# Substitutions in a minibinder against PTS sugar transporter subunit IIA

An arginine projects from a helix of the target, bacterial PTS sugar transporter subunit IIA, beside a patch of leucines and isoleucines. A helical minibinder of 64 residues lies across this site.

Target sequence: MRISDILNESRTFFDVPGKNKQELIVNIVERAAKASNEIKNVKKFTQEVLEREALGSTGIGDEVAIPHARTENVNQLLMAFARAKEPIDFEAEDGLPVRLIFLMGVPIKELKSYLNILAKLSRVIKIQKVRDVLSQTNNPKEVIEIIKLAEDGLIT

Starting binder: MYTAEELVRMYIDGKISVKEILKLALKRAEYDSKFLIKFLDVIDEEGLFNELVQGAEKVFKDER

Here is the predicted structure of the unmutated complex.
């Protein structure tokens, strides 16, 4: 399974507002819910993502966060990309604010798929060129293309 | 508390089983996403990714 199999142009969002990580997460989930029918109960899913974030930051360094929930409230493994309008404090251990957000909804029974996708995402976002494009583009096609090139080993 | 590197070394050295490393890593992943990311990196670098990720579903199903 590739990142580009579960992330598409309709679930890429730019300059999403939020004055803190909670507001940003809410705004990202709302956009993802309008772009997809995979989220069954938007309010419940939002609460689950916020509850997971409260247990410990999903900021993984390099200005990236992976807010997510393992939940019955999504039909399939769901991913959305968002760039925050302003860098937001996610309490990441590297001390950097977050601007690049990969929201995930993880069906309870899809742990293997989640781990595979997360490993691929980790490798892709380590590439500076990928983060540069994601930080600067306003074109959903460029988001998908840079991720595909990285997955194929065509940029390093 | 162990690092991802220490945990994977313990597994490679035969000090903990597949079931034990998965329980420890995935329990910590419930609140520490950076640990999970590093754990996945390390097992991939060691050539262990497929054997451990395949076992993850079984471990969770068996533990309930």
């Amino acid at each position: 399974m590739r990142i580009s199999d579960i992330l598409n142009e309709s679930r890429t969002f730019f300059d999403v507002p939020g004055k803190n990580k909670q507001e940003l997460i809410v705004n990202i989930v709302e956009r993802a819910a309008k772009a997809s029918n995979e989220i069954k109960n938007v309010k419940k899913f939002t609460q689950e993502v916020l509850e997971r974030e409260a247990l410990g930051s999903t900021g993984i360094g390099d200005e990236v966060a992976i807010p997510h929930a393992r939940t019955e409230n999504v039909n399939q493994l769901l991913m959305a990309f968002a760039r925050a309008k302003e860098p937001i404090d996610f309490e990441a251990e590297d001390g950097l604010p977050v601007r690049l957000i990969f929201l995930m909804g993880v069906p309870i029974k899809e742990l293997k798929s989640y781990l595979n996708i997360l490993a691929k995402l980790s490798r892709v976002i380590k590439i500076q060129k990928v983060r540069d494009v994601l930080s600067q583009t306003n074109n959903p096609k460029e988001v998908i293309e840079i991720i595909k090139l990285a997955e194929d080993g065509l940029i390093t | 508390m162990y690092t991802a590197e220490e945990l994977v070394r313990m597994y490679i050295d035969g000090k903990i089983s597949v079931k034990e490393i998965l329980k420890l890593a995935l329990k910590r992943a419930e609140y520490d996403s950076k640990f999970l990311i590093k754990f996945l990196d390390v097992i991939d670098e060691e050539g262990l990714f497929n054997e451990l990720v395949q076992g993850a579903e079984k471990v969770f199903k068996d533990e309930r």

All structures and binding effects here come from computation, not experiment. Each trial makes substitutions in the parent, the best binder design so far.

## Trial 1: Aspartate in place of Gln54, glutamine in place of Arg64

Gln54 hydrogen-bonds to target Lys112, while Arg64 has no lasting contact. What does changing their charges do?

Result: The pair is predicted to improve binding and is carried forward. Asp54 forms a salt bridge with Lys112, a plausible benefit, though removing Arg64 may also matter.

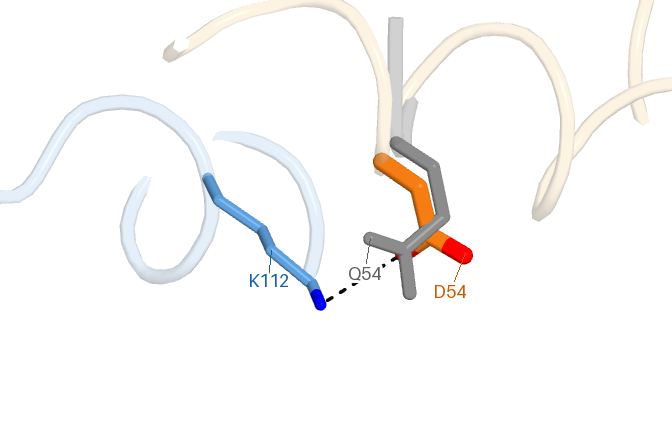
Aspartate (orange) in place of Gln54 (gray), beside target Lys112 (blue). Only one of the repeated predictions is pictured each time, with dashes for its possible hydrogen bonds; the text counts only contacts that most of the models share.

## Trial 2: Isoleucine in place of Glu30, methionine of Leu36, histidine of Phe49, valine of Glu57

Glu30 makes a backbone hydrogen bond with target Arg52. The others lie along the target helix spanning Lys112 to Ala119. How does the interface respond?

Result: Binding is predicted to diminish sharply, so the parent stays. The variant cannot be placed reliably, leaving no contacts to explain why.

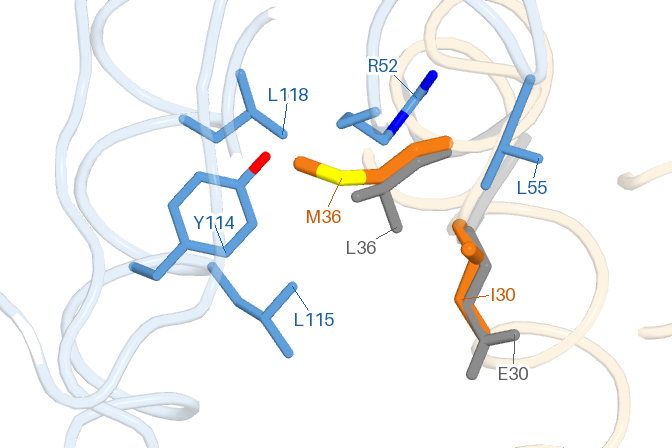
Methionine in place of Leu36 and isoleucine of Glu30, overlaid on the parent's pose near target Arg52, Leu115 and Leu118.

## Trial 3: Threonine in place of Ser33, alanine of Lys34, asparagine of Phe60

Ser33 hydrogen-bonds to target Arg52, Lys34 grazes target Glu93, and Phe60 rests against target Leu111. What follows from replacing all three?

Result: The set is predicted to boost binding and is kept. Thr33 retains the hydrogen bond and meets target Thr58 and Ile60, while Ala34 touches Glu93. Asn60 stays against Leu111 and hydrogen-bonds to target Arg70. Threonine's extra methyl and asparagine's polar amide may both contribute.

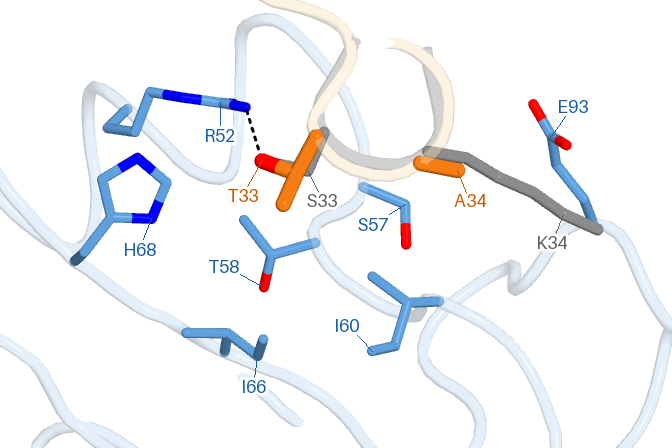
Threonine in place of Ser33 and alanine of Lys34, with target Arg52, Thr58, Ile60 and Glu93.

## Trial 4: Glutamine in place of Glu30, threonine of Tyr31, phenylalanine of Leu40, aspartate of Glu57

Leu40 nestles among target Leu115, Leu118 and Ala119. The others contact target Arg52, Leu55 and Lys112, respectively. Do the new shapes suit these sites?

Result: They are predicted to impair binding greatly and are dropped. Each keeps its partners, and Asp57 forms a salt bridge with Lys112, but binder Leu36, Phe49 and Val53 lose contacts. The bulkier Phe40 may prop the helices apart.

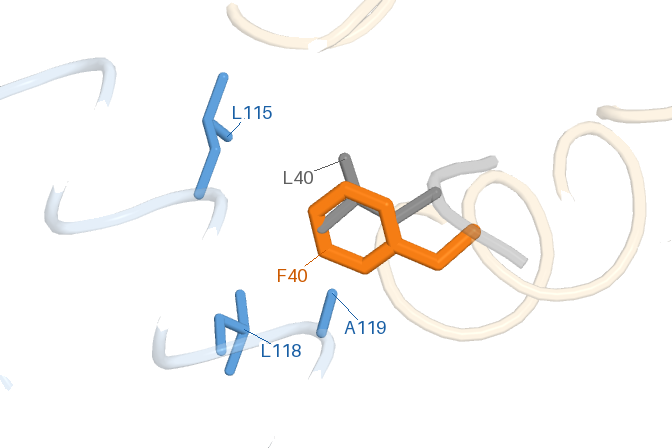
Phenylalanine in place of Leu40, with target Leu115, Leu118 and Ala119.

## Trial 5: Valine in place of Ile37, glutamate in place of Lys58

Ile37 touches target Ile60, Leu118 and Ser122, whereas Lys58 has no regular partner. Do a trim and a charge reversal matter?

Result: Predicted binding is essentially unchanged, and the parent stays. Val37 loses Ser122 but keeps both hydrophobic partners, which apparently suffice.

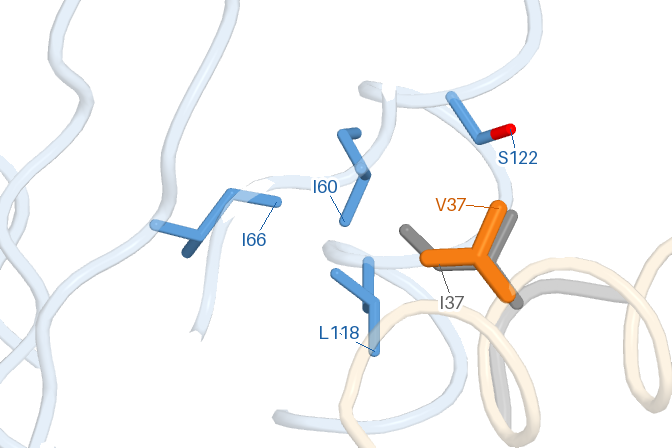
Valine in place of Ile37, with target Ile60, Ile66, Leu118 and Ser122.

## Trial 6: Arginine in place of Lys23, glycine of Ala29, glutamine of Gly55

Ala29 just brushes target Arg52, and the other two make no persistent contact. What should happen?

Result: Binding is predicted to hold level, and none is kept. Binder Leu26 regains a contact with target Leu115, but the new residues add none themselves, which may explain the indifference.

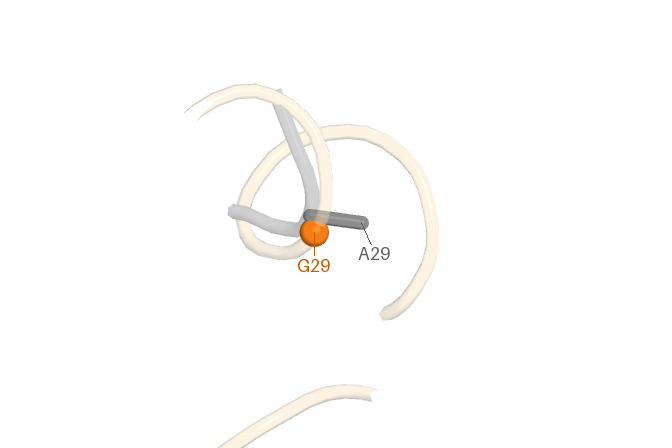
Glycine in place of Ala29, with no target residue close enough to show.

## Trial 7: Valine in place of Ile37, isoleucine of Leu52, glutamate of Lys58, methionine of Glu63

Only Ile37 steadily engages the target, at Ile60, Leu118 and Ser122. How does trial 5's pair fare with two additions?

Result: Together they are predicted to improve binding, giving a new parent. Val37 again loses Ser122, and the other three still lack steady contacts. Elsewhere, binder Ala29 gains a backbone hydrogen bond with target Arg52, and binder Ala56 settles against target Leu111 and Lys112 as Val53 leaves that lysine. Comparison with trial 5 implicates Ile52, Met63 or both, perhaps through a shift in how the binder sits.

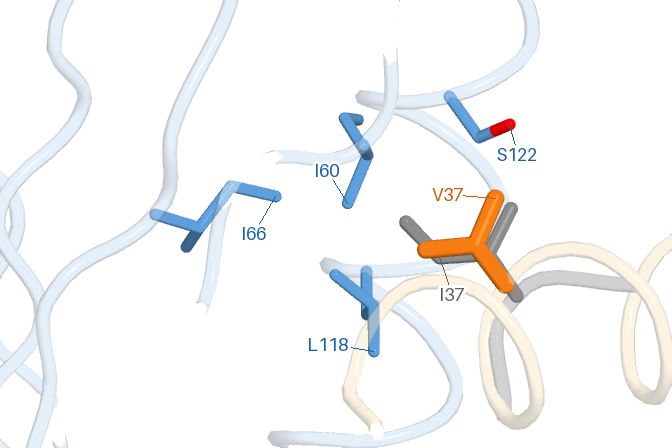
Valine in place of Ile37, among target Ile60, Ile66, Leu118 and Ser122.

## Trial 8: Tyrosine in place of both Ala34 and Leu36, glutamine of Asp41, valine of Asn60

Ala34 skims target Ile60, and Leu36 touches target Leu115 and Leu118. Asp41 pairs with target Lys126, while Asn60 hydrogen-bonds to target Arg70 and the Ile108 backbone. What is the net effect?

Result: The set is predicted to diminish binding severely and is discarded. Both tyrosines find packing, but Gln41 loses the salt bridge and Val60 both hydrogen bonds. Those polar losses probably contribute.

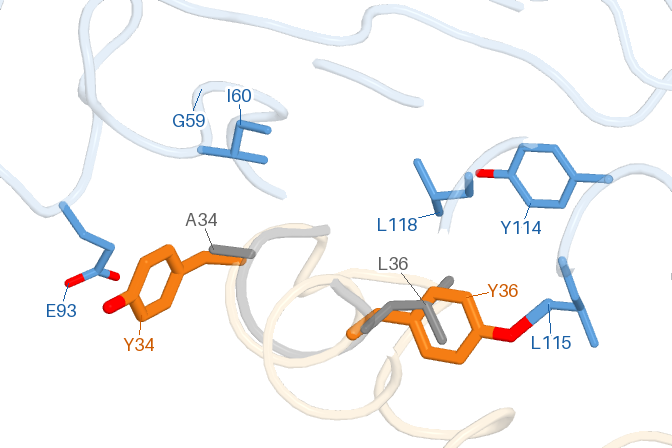
Tyrosine in place of Leu36 and Ala34, with target Ile60, Glu93, Leu115 and Leu118.

## Trial 9: Tryptophan in place of Ala29, valine of Leu40, aspartate of Glu57

Ala29 hydrogen-bonds to target Arg52, Leu40 covers target Leu115, Leu118 and Ala119, and Glu57 bonds to the target backbone at Leu111 and Lys112. What comes of enlarging one and shortening two?

Result: This is predicted to impair binding, so the parent stays. Trp29 adds a hydrogen bond to target His68 and broad packing, and Asp57 keeps the backbone bonds, but Val40 no longer reaches Leu115. That gap, or the cost of fitting tryptophan, may outweigh the gains.

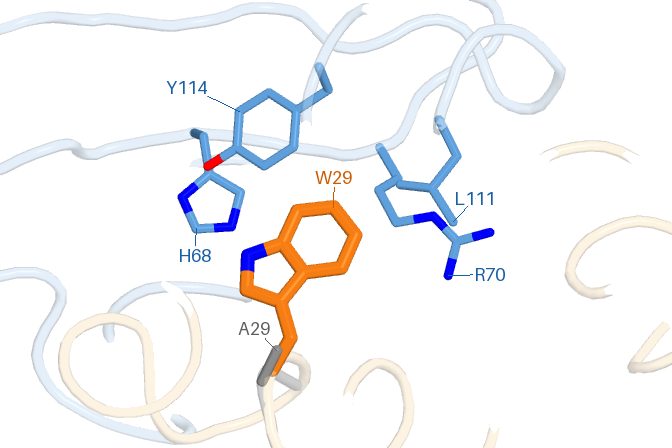
Tryptophan in place of Ala29, with target His68, Arg70, Leu111 and Tyr114.

## Trial 10: Proline in place of Thr33, phenylalanine in place of Leu40

Thr33 hydrogen-bonds to target Arg52, and Leu40 sits on target Leu115, Leu118 and Ala119. How do two rings fare?

Result: Predicted binding diminishes steeply, and neither is kept. Pro33 lacks a hydroxyl and loses the Arg52 bond. Phe40 keeps its partners while neighbouring binder residues lose theirs, as in trial 4, again suggesting crowding.

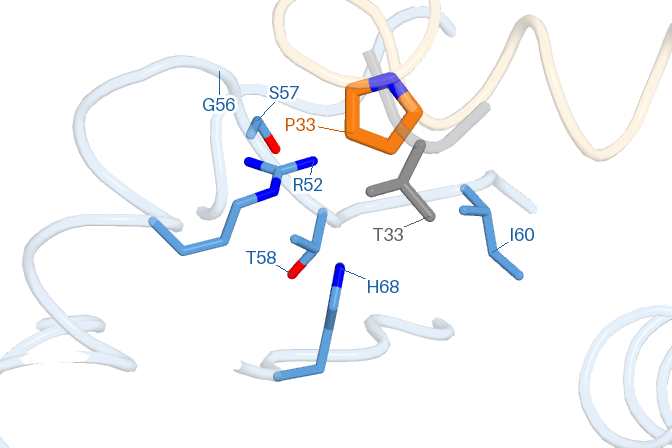
Proline in place of Thr33, with target Arg52, Ser57, Thr58 and Ile60.

## Trial 11: Arginine in place of Ala29, tryptophan of Asp54, tyrosine of Ala56

Ala29 bonds to target Arg52, Asp54 pairs with target Lys112, and Ala56 abuts target Leu111 and Lys112. What do larger side chains do here?

Result: They are predicted to impair binding heavily and are dropped. Arg29 loses contact, Trp54 trades the salt bridge for packing and a backbone bond, and Tyr56 keeps only Leu111. Binder Asn60 loses its partners too, suggesting that bulk displaces the last helix.

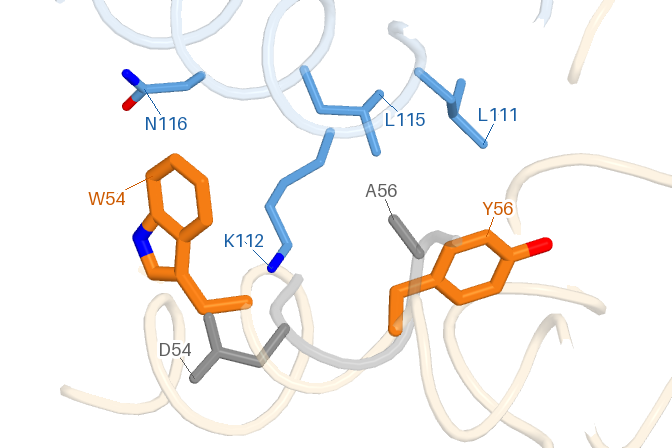
Tyrosine in place of Ala56 and tryptophan of Asp54, with target Leu111 and Lys112.

## Trial 12: Arginine in place of Lys38, glutamate in place of Asp62

Neither residue consistently touches the target. Do substitutions that preserve charge register?

Result: Little change in binding is predicted, and the parent stays. Both replacements remain outside the interface, the likely reason.

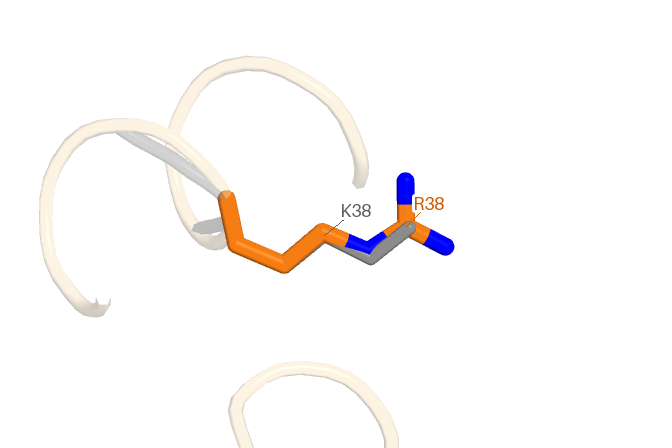
Arginine in place of Lys38, with no target residue near enough to draw.

## Trial 13: Histidine in place of Tyr11, arginine in place of Leu24

These residues, in the first two helices, also lack stable target contacts. Does greater polarity matter?

Result: Predicted binding stays about the same, and neither is retained. Presumably this is because neither finds a target partner.

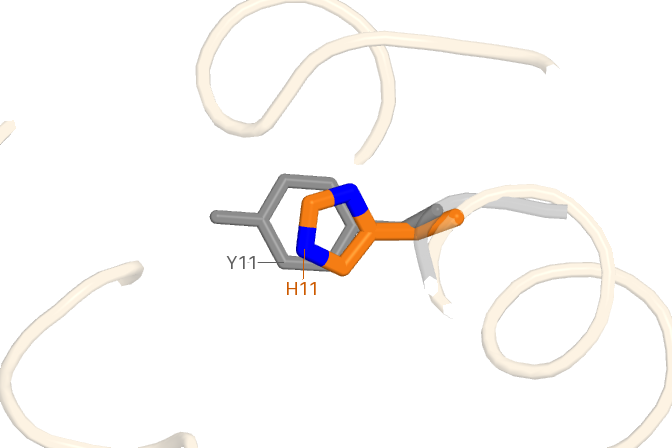
Histidine in place of Tyr11, with no target residue in range.

## Trial 14: Leucine in place of Val53, glutamine in place of Asp54

Val53 touches target Leu115, and Asp54 pairs with target Lys112. What happens when glutamine returns beside a larger neighbour?

Result: Binding is predicted to remain similar, so the parent stays. Leu53 keeps Leu115, while Gln54 lets go of Lys112. Either the salt bridge matters little here or leucine offsets its loss.

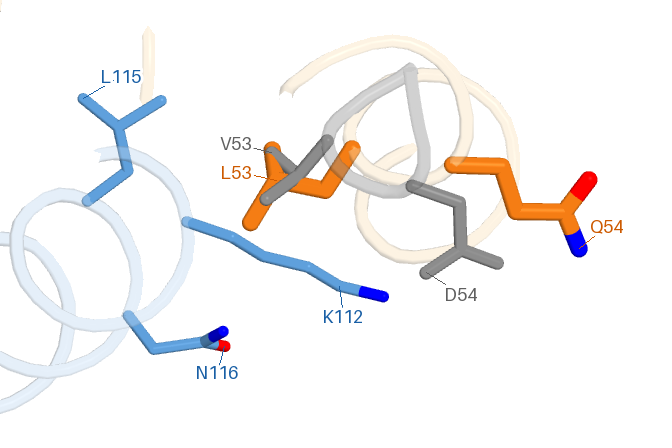
Leucine in place of Val53 and glutamine of Asp54, with target Lys112, Leu115 and Asn116.

## Trial 15: Methionine in place of Leu22, asparagine of Thr33, tyrosine of Val37, glutamine of Asp54

Leu22 grazes target Leu115, Thr33 and Val37 share target Ile60, and Asp54 pairs with target Lys112. How does this combination compare?

Result: It is predicted to diminish binding greatly and is discarded. Met22 meets Leu115, and Gln54 hydrogen-bonds to Lys112. Asn33 loses Ile60, while Tyr37 reaches target Ile66 and the Thr58 backbone. Larger, more polar residues may fit this hydrophobic corner poorly.

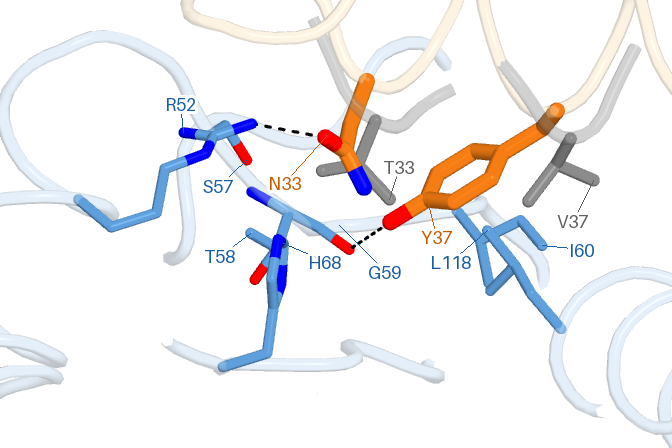
Asparagine in place of Thr33 and tyrosine of Val37, with target Arg52, Thr58, Ile60 and Leu118.

## Trial 16: Aspartate in place of Glu30, tryptophan of Tyr31, lysine of Leu36, phenylalanine of Leu40

Glu30 and Tyr31 contact target Arg52 and Leu55, respectively, and both leucines cover target Leu115 and Leu118. What do added charge and bulk bring?

Result: The set is predicted to impair binding severely and is dropped. Asp30 and Trp31 make only glancing contact, and Phe40 keeps only Leu115. Lys36 hydrogen-bonds to target Tyr114 but brings positive charge near Arg52, probably causing repulsion.

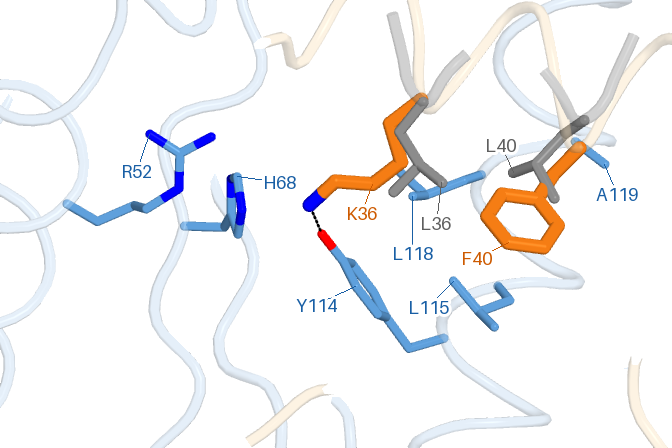
Lysine in place of Leu36 and phenylalanine of Leu40, with target Arg52, Tyr114, Leu115 and Leu118.

## What this target wants from a binder

The best design comes from trial 7 and includes the substitutions of trials 1 and 3. It is predicted to bind far better than the starting design.

Final binder: MYTAEELVRMYIDGKISVKEILKLALKRAEYDTAFLVKFLDVIDEEGLFNEIVDGAEEVNKDMQ

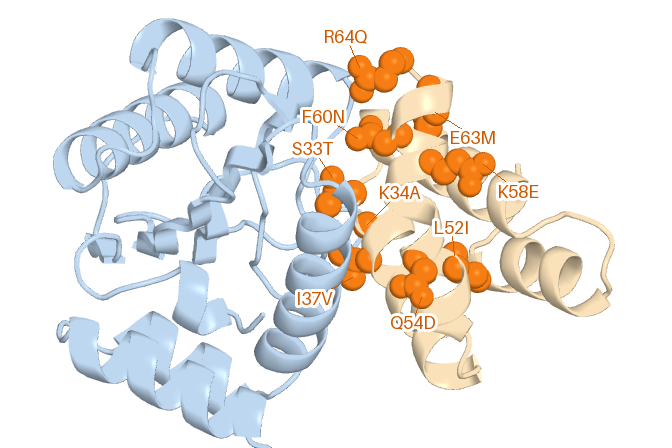
The final complex, with the target pale blue, the binder pale orange and substituted side chains as orange spheres.

The predictions favor a medium-sized aliphatic core: binder Leu36, Leu40 and valine or isoleucine at 37, covering target Ile60, Leu115, Leu118 and Ala119. Binder Phe49, valine or leucine at 53, and a small Ala56 extend this packing.

Around the core, they favor polar partners for the target's basic residues. Binder Thr33 and the backbone at 29 and 30 hold target Arg52, and binder Asn60 reaches target Arg70. Binder Asp41, Asp44 and Asp54 pair with target Lys126, Arg123 and Lys112, respectively, though the last pairing may be dispensable.

They disfavor designs with bulky aromatics at binder positions 36, 37, 40 or 56, positive charge near target Arg52, or lost hydrogen bonds at binder positions 33 and 60. Because substitutions always come in groups here, each single-position preference remains an inference.